The target was a nucleoside kinase from Bacillota.

Target sequence: MTPTRKQQLFLISGASCVGKSTLCEELFHRETAYIVLESDLIWREVYDTPEDNYRAFRQVWMRICSNVSQIGLPVVLCGCAIPEQFEALPERALFTETHYLAAVCNDAEMRRRICEGRGVTDEKWIRSSLDFNRWLRENAGQTTPKITLLDTTSLTPQQAAVLADRWITERLKP

Starting nanobody (VHH), numbered sequentially along the chain: QVQLVESGGGLVQAGGSLRLSCAASGSISIRIASGWYRQAPGKQRELVAAIFSPGIIIYADSVKGRFTLSRDNAKNTVYLQMNSLKPEDTAVYYCNVISSGDYWGQGTQVTVSS

The two are predicted to dock like this:
Amino acid sequence: MTPTRKQQLFLISGASCVGKSTLCEELFHRETAYIVLESDLIWREVYDTPEDNYRAFRQVWMRICSNVSQIGLPVVLCGCAIPEQFEALPERALFTETHYLAAVCNDAEMRRRICEGRGVTDEKWIRSSLDFNRWLRENAGQTTPKITLLDTTSLTPQQAAVLADRWITERLKP
Amino acid sequence: QVQLVESGGGLVQAGGSLRLSCAASGSISIRIASGWYRQAPGKQRELVAAIFSPGIIIYADSVKGRFTLSRDNAKNTVYLQMNSLKPEDTAVYYCNVISSGDYWGQGTQVTVSS
Repeated sequence: MTPTRKQQLFLISGASCVGKSTLCEELFHRETAYIVLESDLIWREVYDTPEDNYRAFRQVWMRICSNVSQIGLPVVLCGCAIPEQFEALPERALFTETHYLAAVCNDAEMRRRICEGRGVTDEKWIRSSLDFNRWLRENAGQTTPKITLLDTTSLTPQQAAVLADRWITERLKP
Repeated sequence: QVQLVESGGGLVQAGGSLRLSCAASGSISIRIASGWYRQAPGKQRELVAAIFSPGIIIYADSVKGRFTLSRDNAKNTVYLQMNSLKPEDTAVYYCNVISSGDYWGQGTQVTVSS
């Protein structure tokens, strides 16, 4: 059933260690007019769907977000997402609007954060994370809907959260 | 110790199709992150198609709509279906899998003639 009132889903993504997780944690603890959910909460140990390139995983999360939104607040889902993978799902019809933000940073700072932020020096992820971060920087303007970029290179987690909160609240206005 | 084995490359006329295969040894799981990169002579290696964790699938803009990344988990194999091939797709194609480490195949040559 198509919703009869405004139901907004906000998606915040980014490559590993660009500051997405700390940004989302800051939003989670703020007093806000929206509900923040972290998709990684159930990943791997609880629900892992690599066989279909995580299509079922994305469908489950959209259904959870729709159910949660029934309390009358918009939902912010933190996780790796691009419009092409979400906009084509049947569950897209559960929302009147979807909005995409991606945290990005420059390569040098990203390498530094990867080494510091994981608790294990995990060089195997550096190149793929840099590739995804670069793809976001180069392609955000060409997706439908477009991805808003938040450059975290010189931001604290608190500063990034303020900017993300502004991006969300500006889109909540009637 | 061959960990990733690419196959399916070769010479093809423009407009043709090829399917690349990358079979991973049983100790290397393709499920987390896997994909294909390519390197043309005198160029830097570039992303072609990859699945990044968790499940973000991206394609280079130059191949979008023509190439399809897929996987067969039972065979621990990653595929790249390449349709509507162009001379500019000529390159060595490398399979990449990230699991316990960052693994790369030796490469398979794709040559597209006009």

All structures and binding outcomes here came from computation, and none was measured.

The first trial changed I to E at position 57 of the binder, in CDR2, where isoleucine had rested against target N53. The variant was a better predicted binder and became the running best. The glutamate formed a hydrogen bond with N53, while binder F52 gained contact with target D131 and binder Y59 made a backbone hydrogen bond to target W135. A polar partner probably suited the asparagine's amide better than a hydrocarbon did.

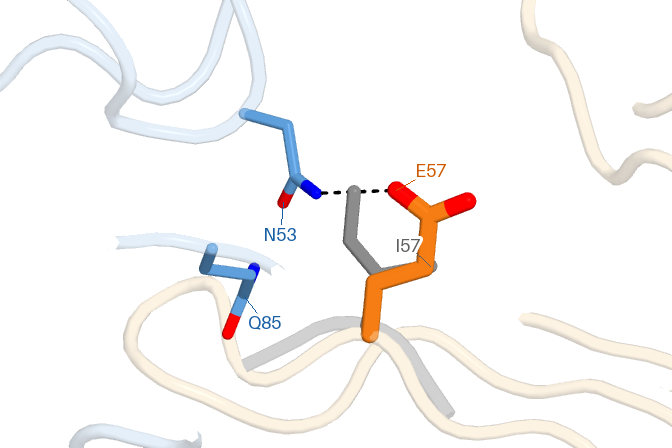
I to E at position 57 beside target N53 and Q85, with the old side chain gray, the new one orange and target residues blue. Here and below, any dashes link polar atoms that lie close in one sampled model; the text goes by what most predictions agree on, which may be fewer bonds.

Trial 2 made two CDR2 edits, P to M at position 54 and I to V at position 58. The proline had touched target W43, Y54 and C80, and the isoleucine target F132 and W135. This design was a better predicted binder, so both edits were carried forward. Methionine lay against W43 and Y54, and valine kept both aromatic partners. Binder D61 reached target Q142, and binder R71 replaced E57 as the hydrogen-bond partner of target N53. Flexible methionine may have fitted the rings well, but neither edit was tested alone.

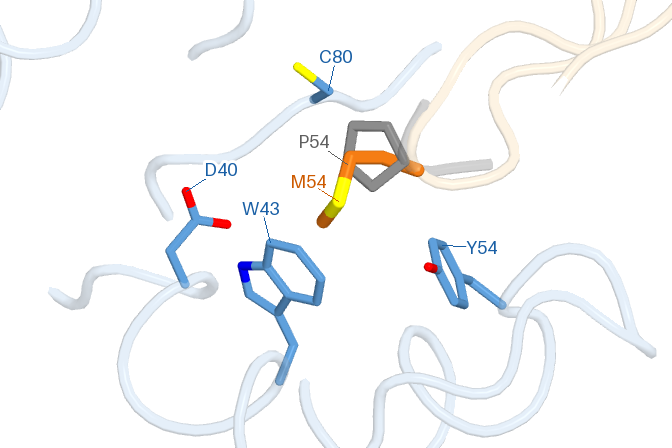
P to M at position 54, with target D40, W43, Y54 and C80.

Trial 3 combined G to F at position 55, E to I at position 57 and V to I at position 58. The glycine backbone had hydrogen-bonded to target Q85, the glutamate had grazed target N53, I82 and Q85, and the valine had contacted target F132 and W135. The result was a far poorer predicted binder. Phenylalanine met target W43, Y54 and C80, but the pose shifted, and the binder lost its R31 salt bridge to target E51 and its Y37 hydrogen bond to target R127. Since both isoleucines had been present in the starting design, the bulky ring was the likeliest cause.

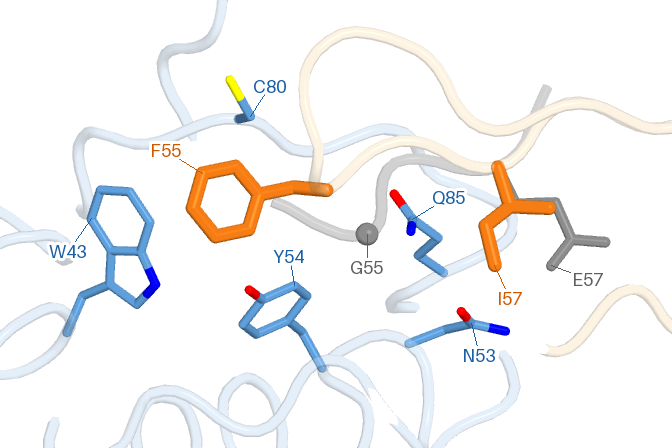
G to F at position 55 and E to I at position 57, with target W43, N53, Y54, C80 and Q85.

Trial 4 changed only V to W at position 58, where valine sat against target F132 and W135. Predicted binding was far poorer, and the binder could not be placed with confidence. A site that had accepted valine and isoleucine probably lacked room for an indole ring.

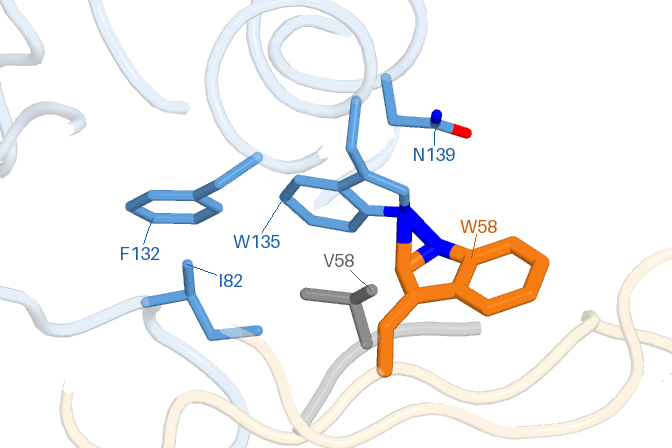
V to W at position 58, with target I82, F132, W135 and N139.

Trial 5 brought together R to S at position 31 in CDR1, V to A at position 58 and D to N at position 102 in CDR3. The arginine had formed a salt bridge with target E51, and the valine had touched target F132 and W135. The aspartate had lain against target K124 and paired with target R127. This was a far poorer predicted binder, with no reliable pose. Removing two charge pairs and trimming a hydrophobic contact could each have contributed.

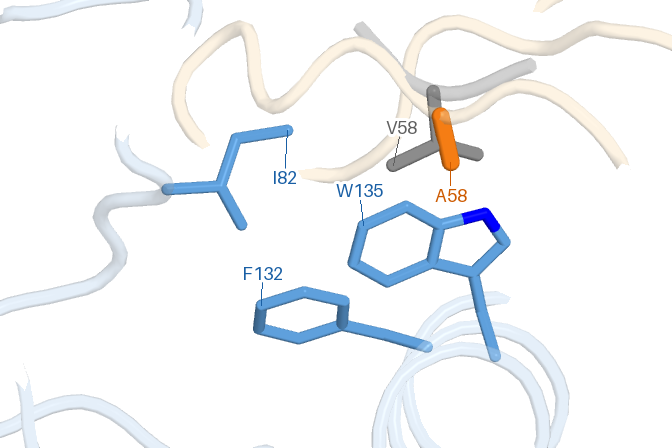
V to A at position 58, with target I82, F132 and W135.

Trial 6 introduced I to E at position 32 in CDR1, I to Q at position 56 in CDR2 and G to V at position 101 in CDR3. Binder I32 had contacted target W125, binder I56 had contacted target C80 and F132, and the glycine had only brushed target K124. The variant was a better predicted binder and became the running best with all three edits.

Binder E32 stayed against W125 and added salt bridges to target R44 and K124. Binder Q56 kept its predecessor's partners and, like binder V58, gained target I82, while the new valine still hardly touched K124. An acid between two basic residues was the most plausible source of the gain, though no variant isolated it.

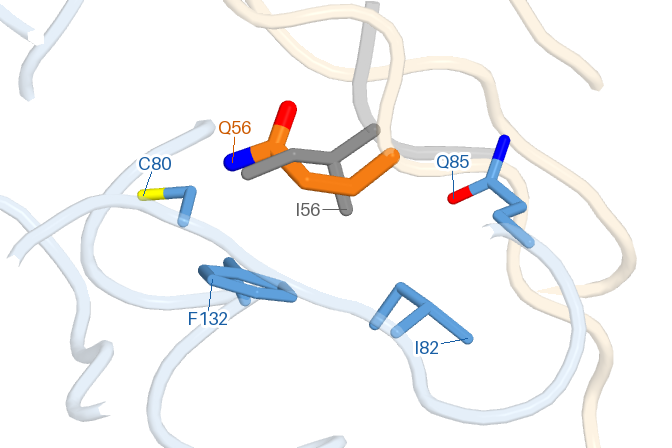
I to Q at position 56, with target C80, I82, Q85 and F132.

Trial 7 paired Q to D at position 56 with V to T at position 101. The glutamine had lain against target C80, I82 and F132, whereas the valine had only skimmed target K124. The pair made a far poorer predicted binder, whose placement was uncertain. Suspicion fell mainly on the aspartate, because a short, charged side chain is costly to bury among nonpolar neighbors.

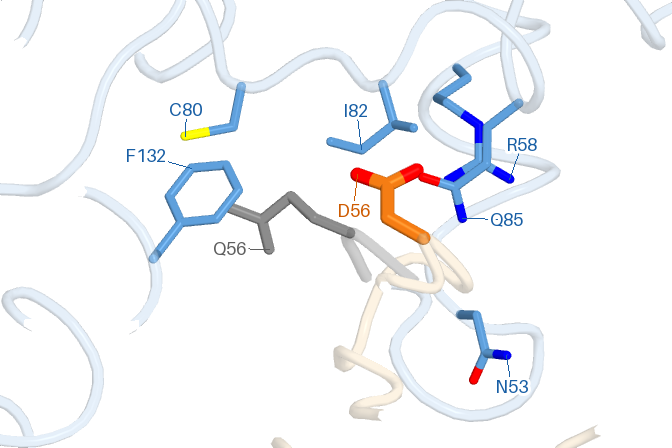
Q to D at position 56, overlaid on the earlier pose, with target C80, I82, Q85 and F132.

The edits in trial 8 were E to Y at position 32, Q to N at position 56 and I to E at position 98 in CDR3. The glutamate had bridged target R44 and K124 and touched W125. The glutamine had contacted target C80, I82 and F132, and the isoleucine target K124 and W125. A far poorer predicted binder resulted, without a dependable pose. Losing the salt bridges, shortening residue 56 and putting a charge beside the tryptophan were all possible causes.

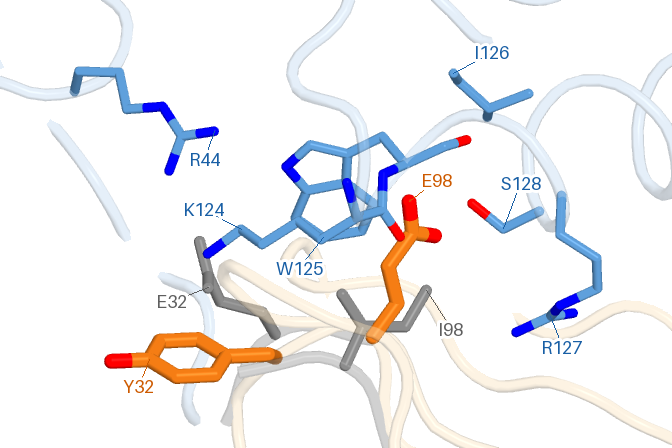
E to Y at position 32 and I to E at position 98, overlaid on the earlier pose, with target R44, K124, W125 and R127.

Trial 9 combined G to F at position 55, V to I at position 58 and I to E at position 98. The glycine backbone had bonded to target Q85, the valine had touched target I82, F132 and W135, and the isoleucine target K124 and W125. The design was a far poorer predicted binder and had no confident placement. Isoleucine had been tolerated at 58 before, so the other two edits seemed more likely to be responsible.

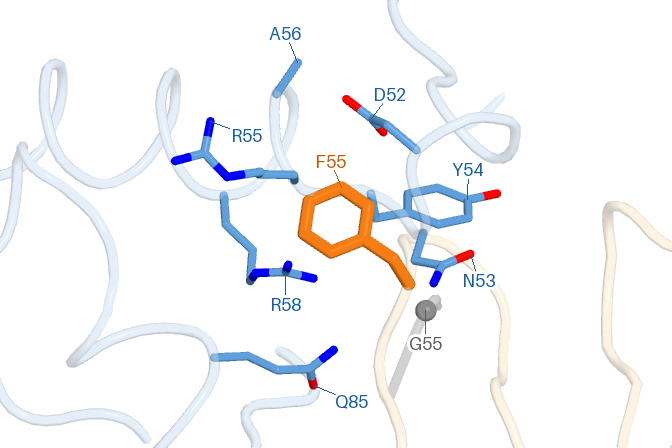
G to F at position 55, overlaid on the earlier pose, with target N53, Y54, R58 and Q85.

Trial 10 made a single edit, I to Q at position 98, replacing a side chain that lay against target K124 and W125. It gave a far poorer predicted binder. The glutamine turned to target R127 and S128, hydrogen-bonding to the S128 backbone and to target D131. Meanwhile binder E32 and A33 lost contact with W125. The new hydrogen bonds apparently could not make up for the lost packing around that tryptophan.

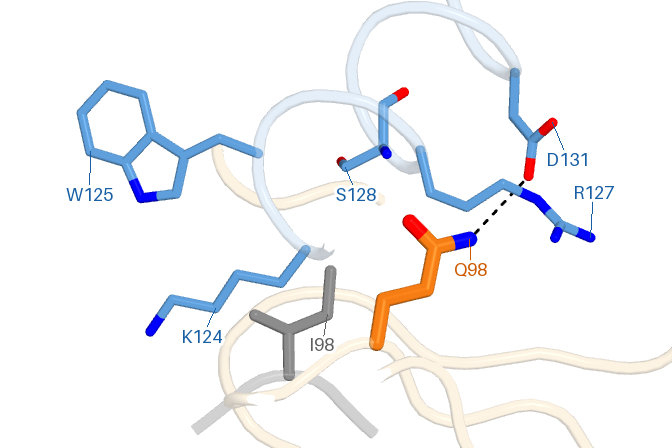
I to Q at position 98, with target K124, W125, R127, S128 and D131.

Trial 11 changed I to D at position 51, a CDR2 residue that had touched target N53. This variant was a far poorer predicted binder, and no trustworthy pose emerged. That contact alone did not explain so large a drop. The isoleucine at this position usually packs into a nanobody's own fold, so a charge there may have unsettled the loop.

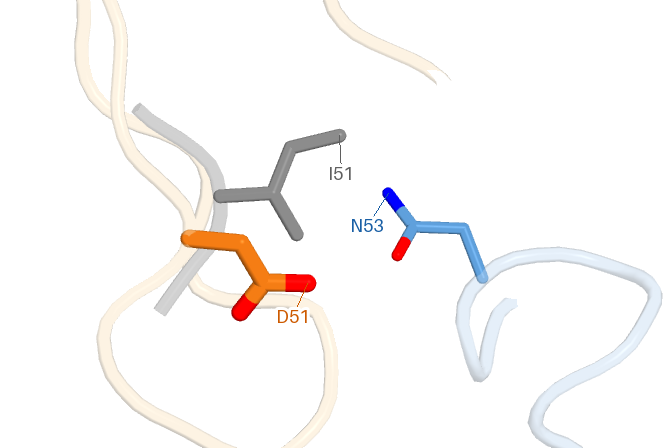
I to D at position 51, with target N53.

Trial 12 joined Q to R at position 56 with V to L at position 58. Both old residues had touched target I82 and F132, with the glutamine also reaching target C80 and the valine target W135. Together the edits produced a far poorer predicted binder that could not be reliably positioned. Arginine may have been too long and charged for this patch, or leucine may have branched in the wrong place.

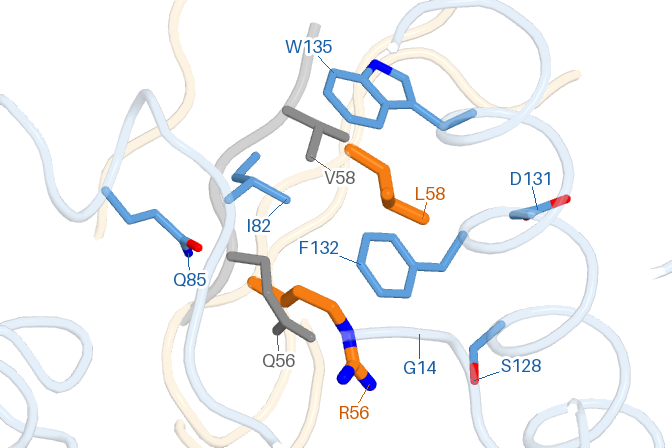
Q to R at position 56 and V to L at position 58, with target I82, Q85, F132 and W135.

Trial 13 tested G to F at position 55 by itself, at the residue whose backbone bonded to target Q85. It was a far poorer predicted binder, with no convincing pose. This edit was therefore sufficient for a large loss, in keeping with trials 3 and 9. Glycine probably allowed a close approach, or a backbone turn, that phenylalanine could not.

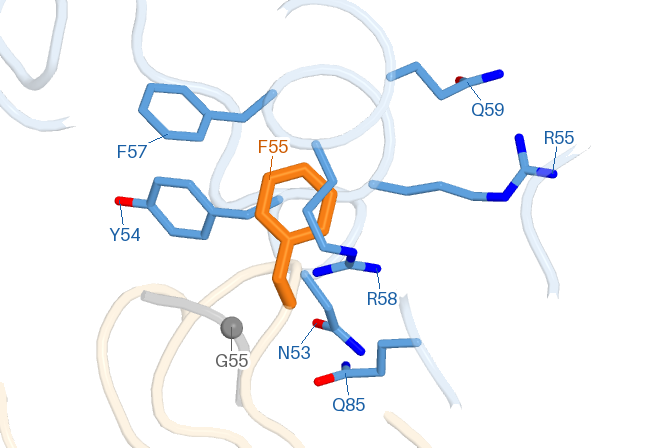
G to F at position 55, overlaid on the earlier pose, with target N53, Y54, R58 and Q85.

In trial 14 the edits were E to N at position 57 and V to F at position 58. The glutamate had made a backbone hydrogen bond to target Q85, and the valine had nestled against target I82, F132 and W135. Predicted binding was far poorer, and the pose was unresolved. Asparagine could in principle have kept a backbone bond, so crowding by the ring seemed the likelier cause, as with tryptophan in trial 4.

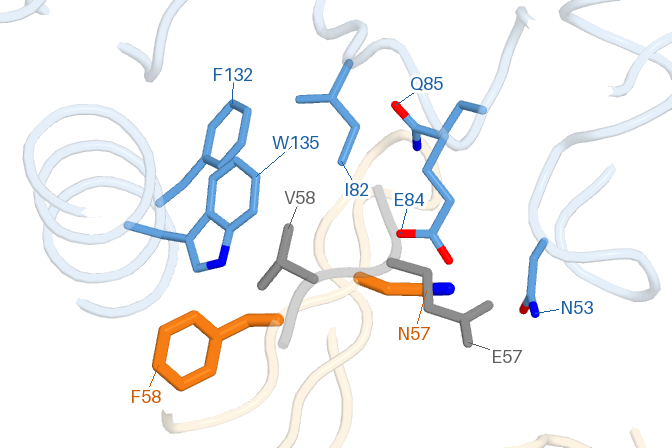
E to N at position 57 and V to F at position 58, with target N53, I82, Q85, F132 and W135.

Trial 15 changed M to K at position 54. In the running best, the methionine was surrounded by target W43, Y54, F57 and C80. Lysine made a far poorer predicted binder, with no secure placement. Although similar in length to methionine, it probably brought an unwelcome charge into a pocket that had accepted two nonpolar residues.

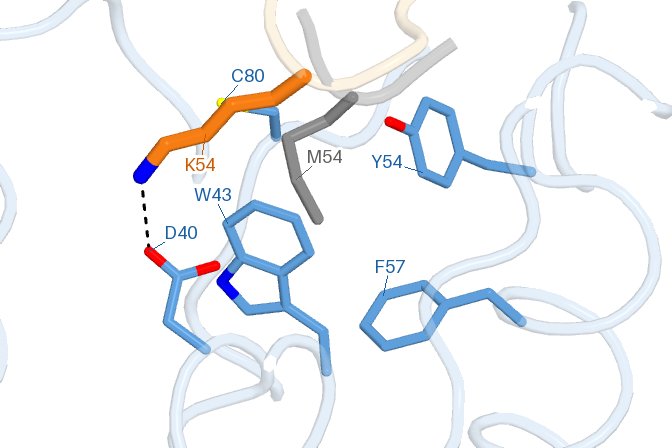
M to K at position 54, with target D40, W43, Y54, F57 and C80.

Trial 16 combined F to I at position 52 in CDR2 with S to E at position 99 in CDR3. The phenylalanine had covered target S128, D131 and F132, and the serine had made a backbone hydrogen bond to target K124. The outcome was a far poorer predicted binder, lacking a reliable pose. Isoleucine may have failed to replace the ring's flat contact surface, but the glutamate's share could not be separated.

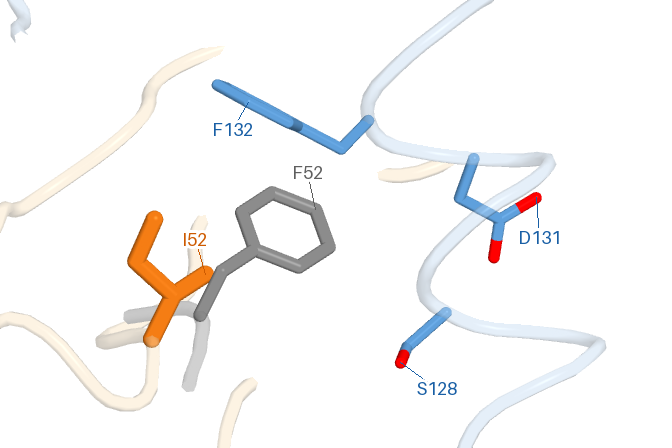
F to I at position 52, overlaid on the earlier pose, with target S128, D131 and F132.

Trial 17 introduced S to E at position 53, Y to E at position 59 and I to W at position 98. The serine had touched target W125, the tyrosine backbone had bonded to target W135, and the isoleucine had contacted target K124 and W125. This design was a far poorer predicted binder.

Binder E53 gained target W43 and a salt bridge to target R44, and binder E59 kept the backbone bond. Binder W98, however, moved to target R127 and S128, while binder E32 and A33 lost W125. The resemblance to trial 10 suggested that replacing I98 had again loosened the packing there, though the edit was not isolated.

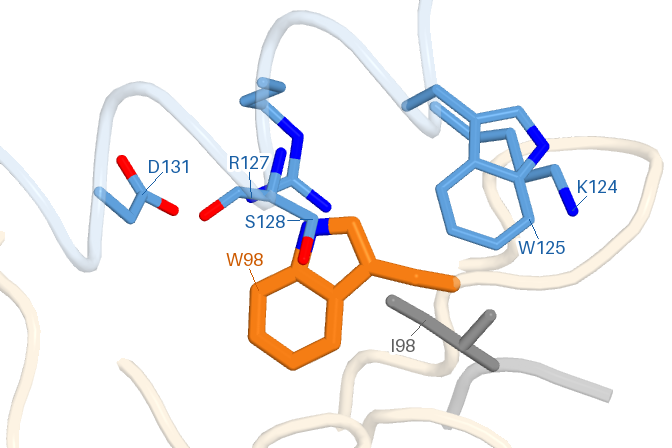
I to W at position 98, with target K124, W125, R127, S128 and D131.

Trial 18 paired F to W at position 52 with V to L at position 58. The phenylalanine had lain on target S128, D131 and F132, and the valine on target I82, F132 and W135. The variant was a far poorer predicted binder and could not be placed confidently. Enlarging two side chains that shared F132 may have overfilled the space around it.

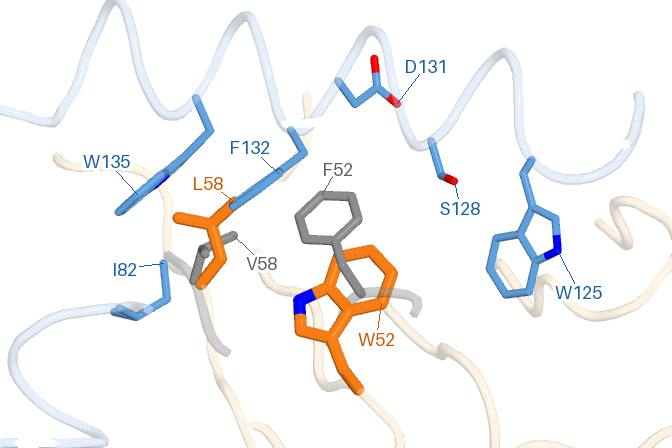
F to W at position 52 and V to L at position 58, overlaid on the earlier pose, with target I82, S128, D131, F132 and W135.

The best design overall came from trial 6 and carried E32, M54, Q56, E57, V58 and V101. It was a far better predicted binder than the starting nanobody, with a confidently modelled interface.

Final sequence: QVQLVESGGGLVQAGGSLRLSCAASGSISIREASGWYRQAPGKQRELVAAIFSMGQEVYADSVKGRFTLSRDNAKNTVYLQMNSLKPEDTAVYYCNVISSVDYWGQGTQVTVSS

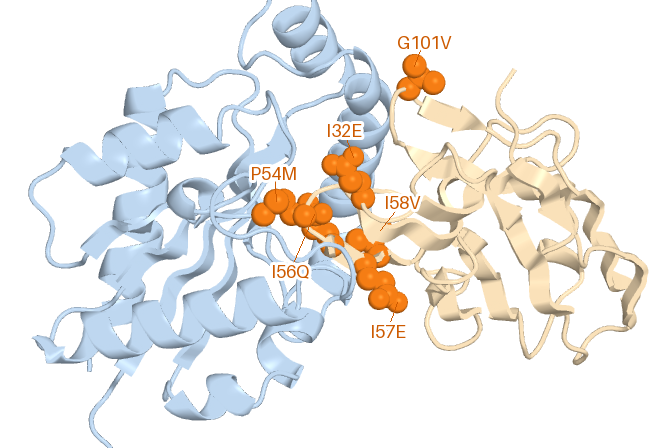
The whole final complex, with the target pale blue, the binder pale orange and side chains that differ from the start as orange spheres.

The predictions favored a closely fitted CDR2. They preferred a nonpolar residue such as methionine at binder position 54, among target W43, Y54, F57 and C80, with glycine at 55 and isoleucine at 51. A small branched residue such as valine suited binder position 58, against target I82, F132 and W135, and glutamate beat isoleucine at 57. With less direct evidence, they favored phenylalanine at 52 and glutamine or isoleucine at 56, both beside target F132.

Around target W125, the predictions favored keeping binder I98, with glutamate at binder position 32 to reach target R44 and K124. The best design also retained salt bridges from binder R31 to target E51 and from binder D102 to target R127, along with framework contacts through binder Y37, K64, R71 and W104. The changes to avoid were bulky rings at binder positions 55 and 58, aspartate at 51, lysine at 54, and replacements at 98 that traded packing on target W125 for other contacts.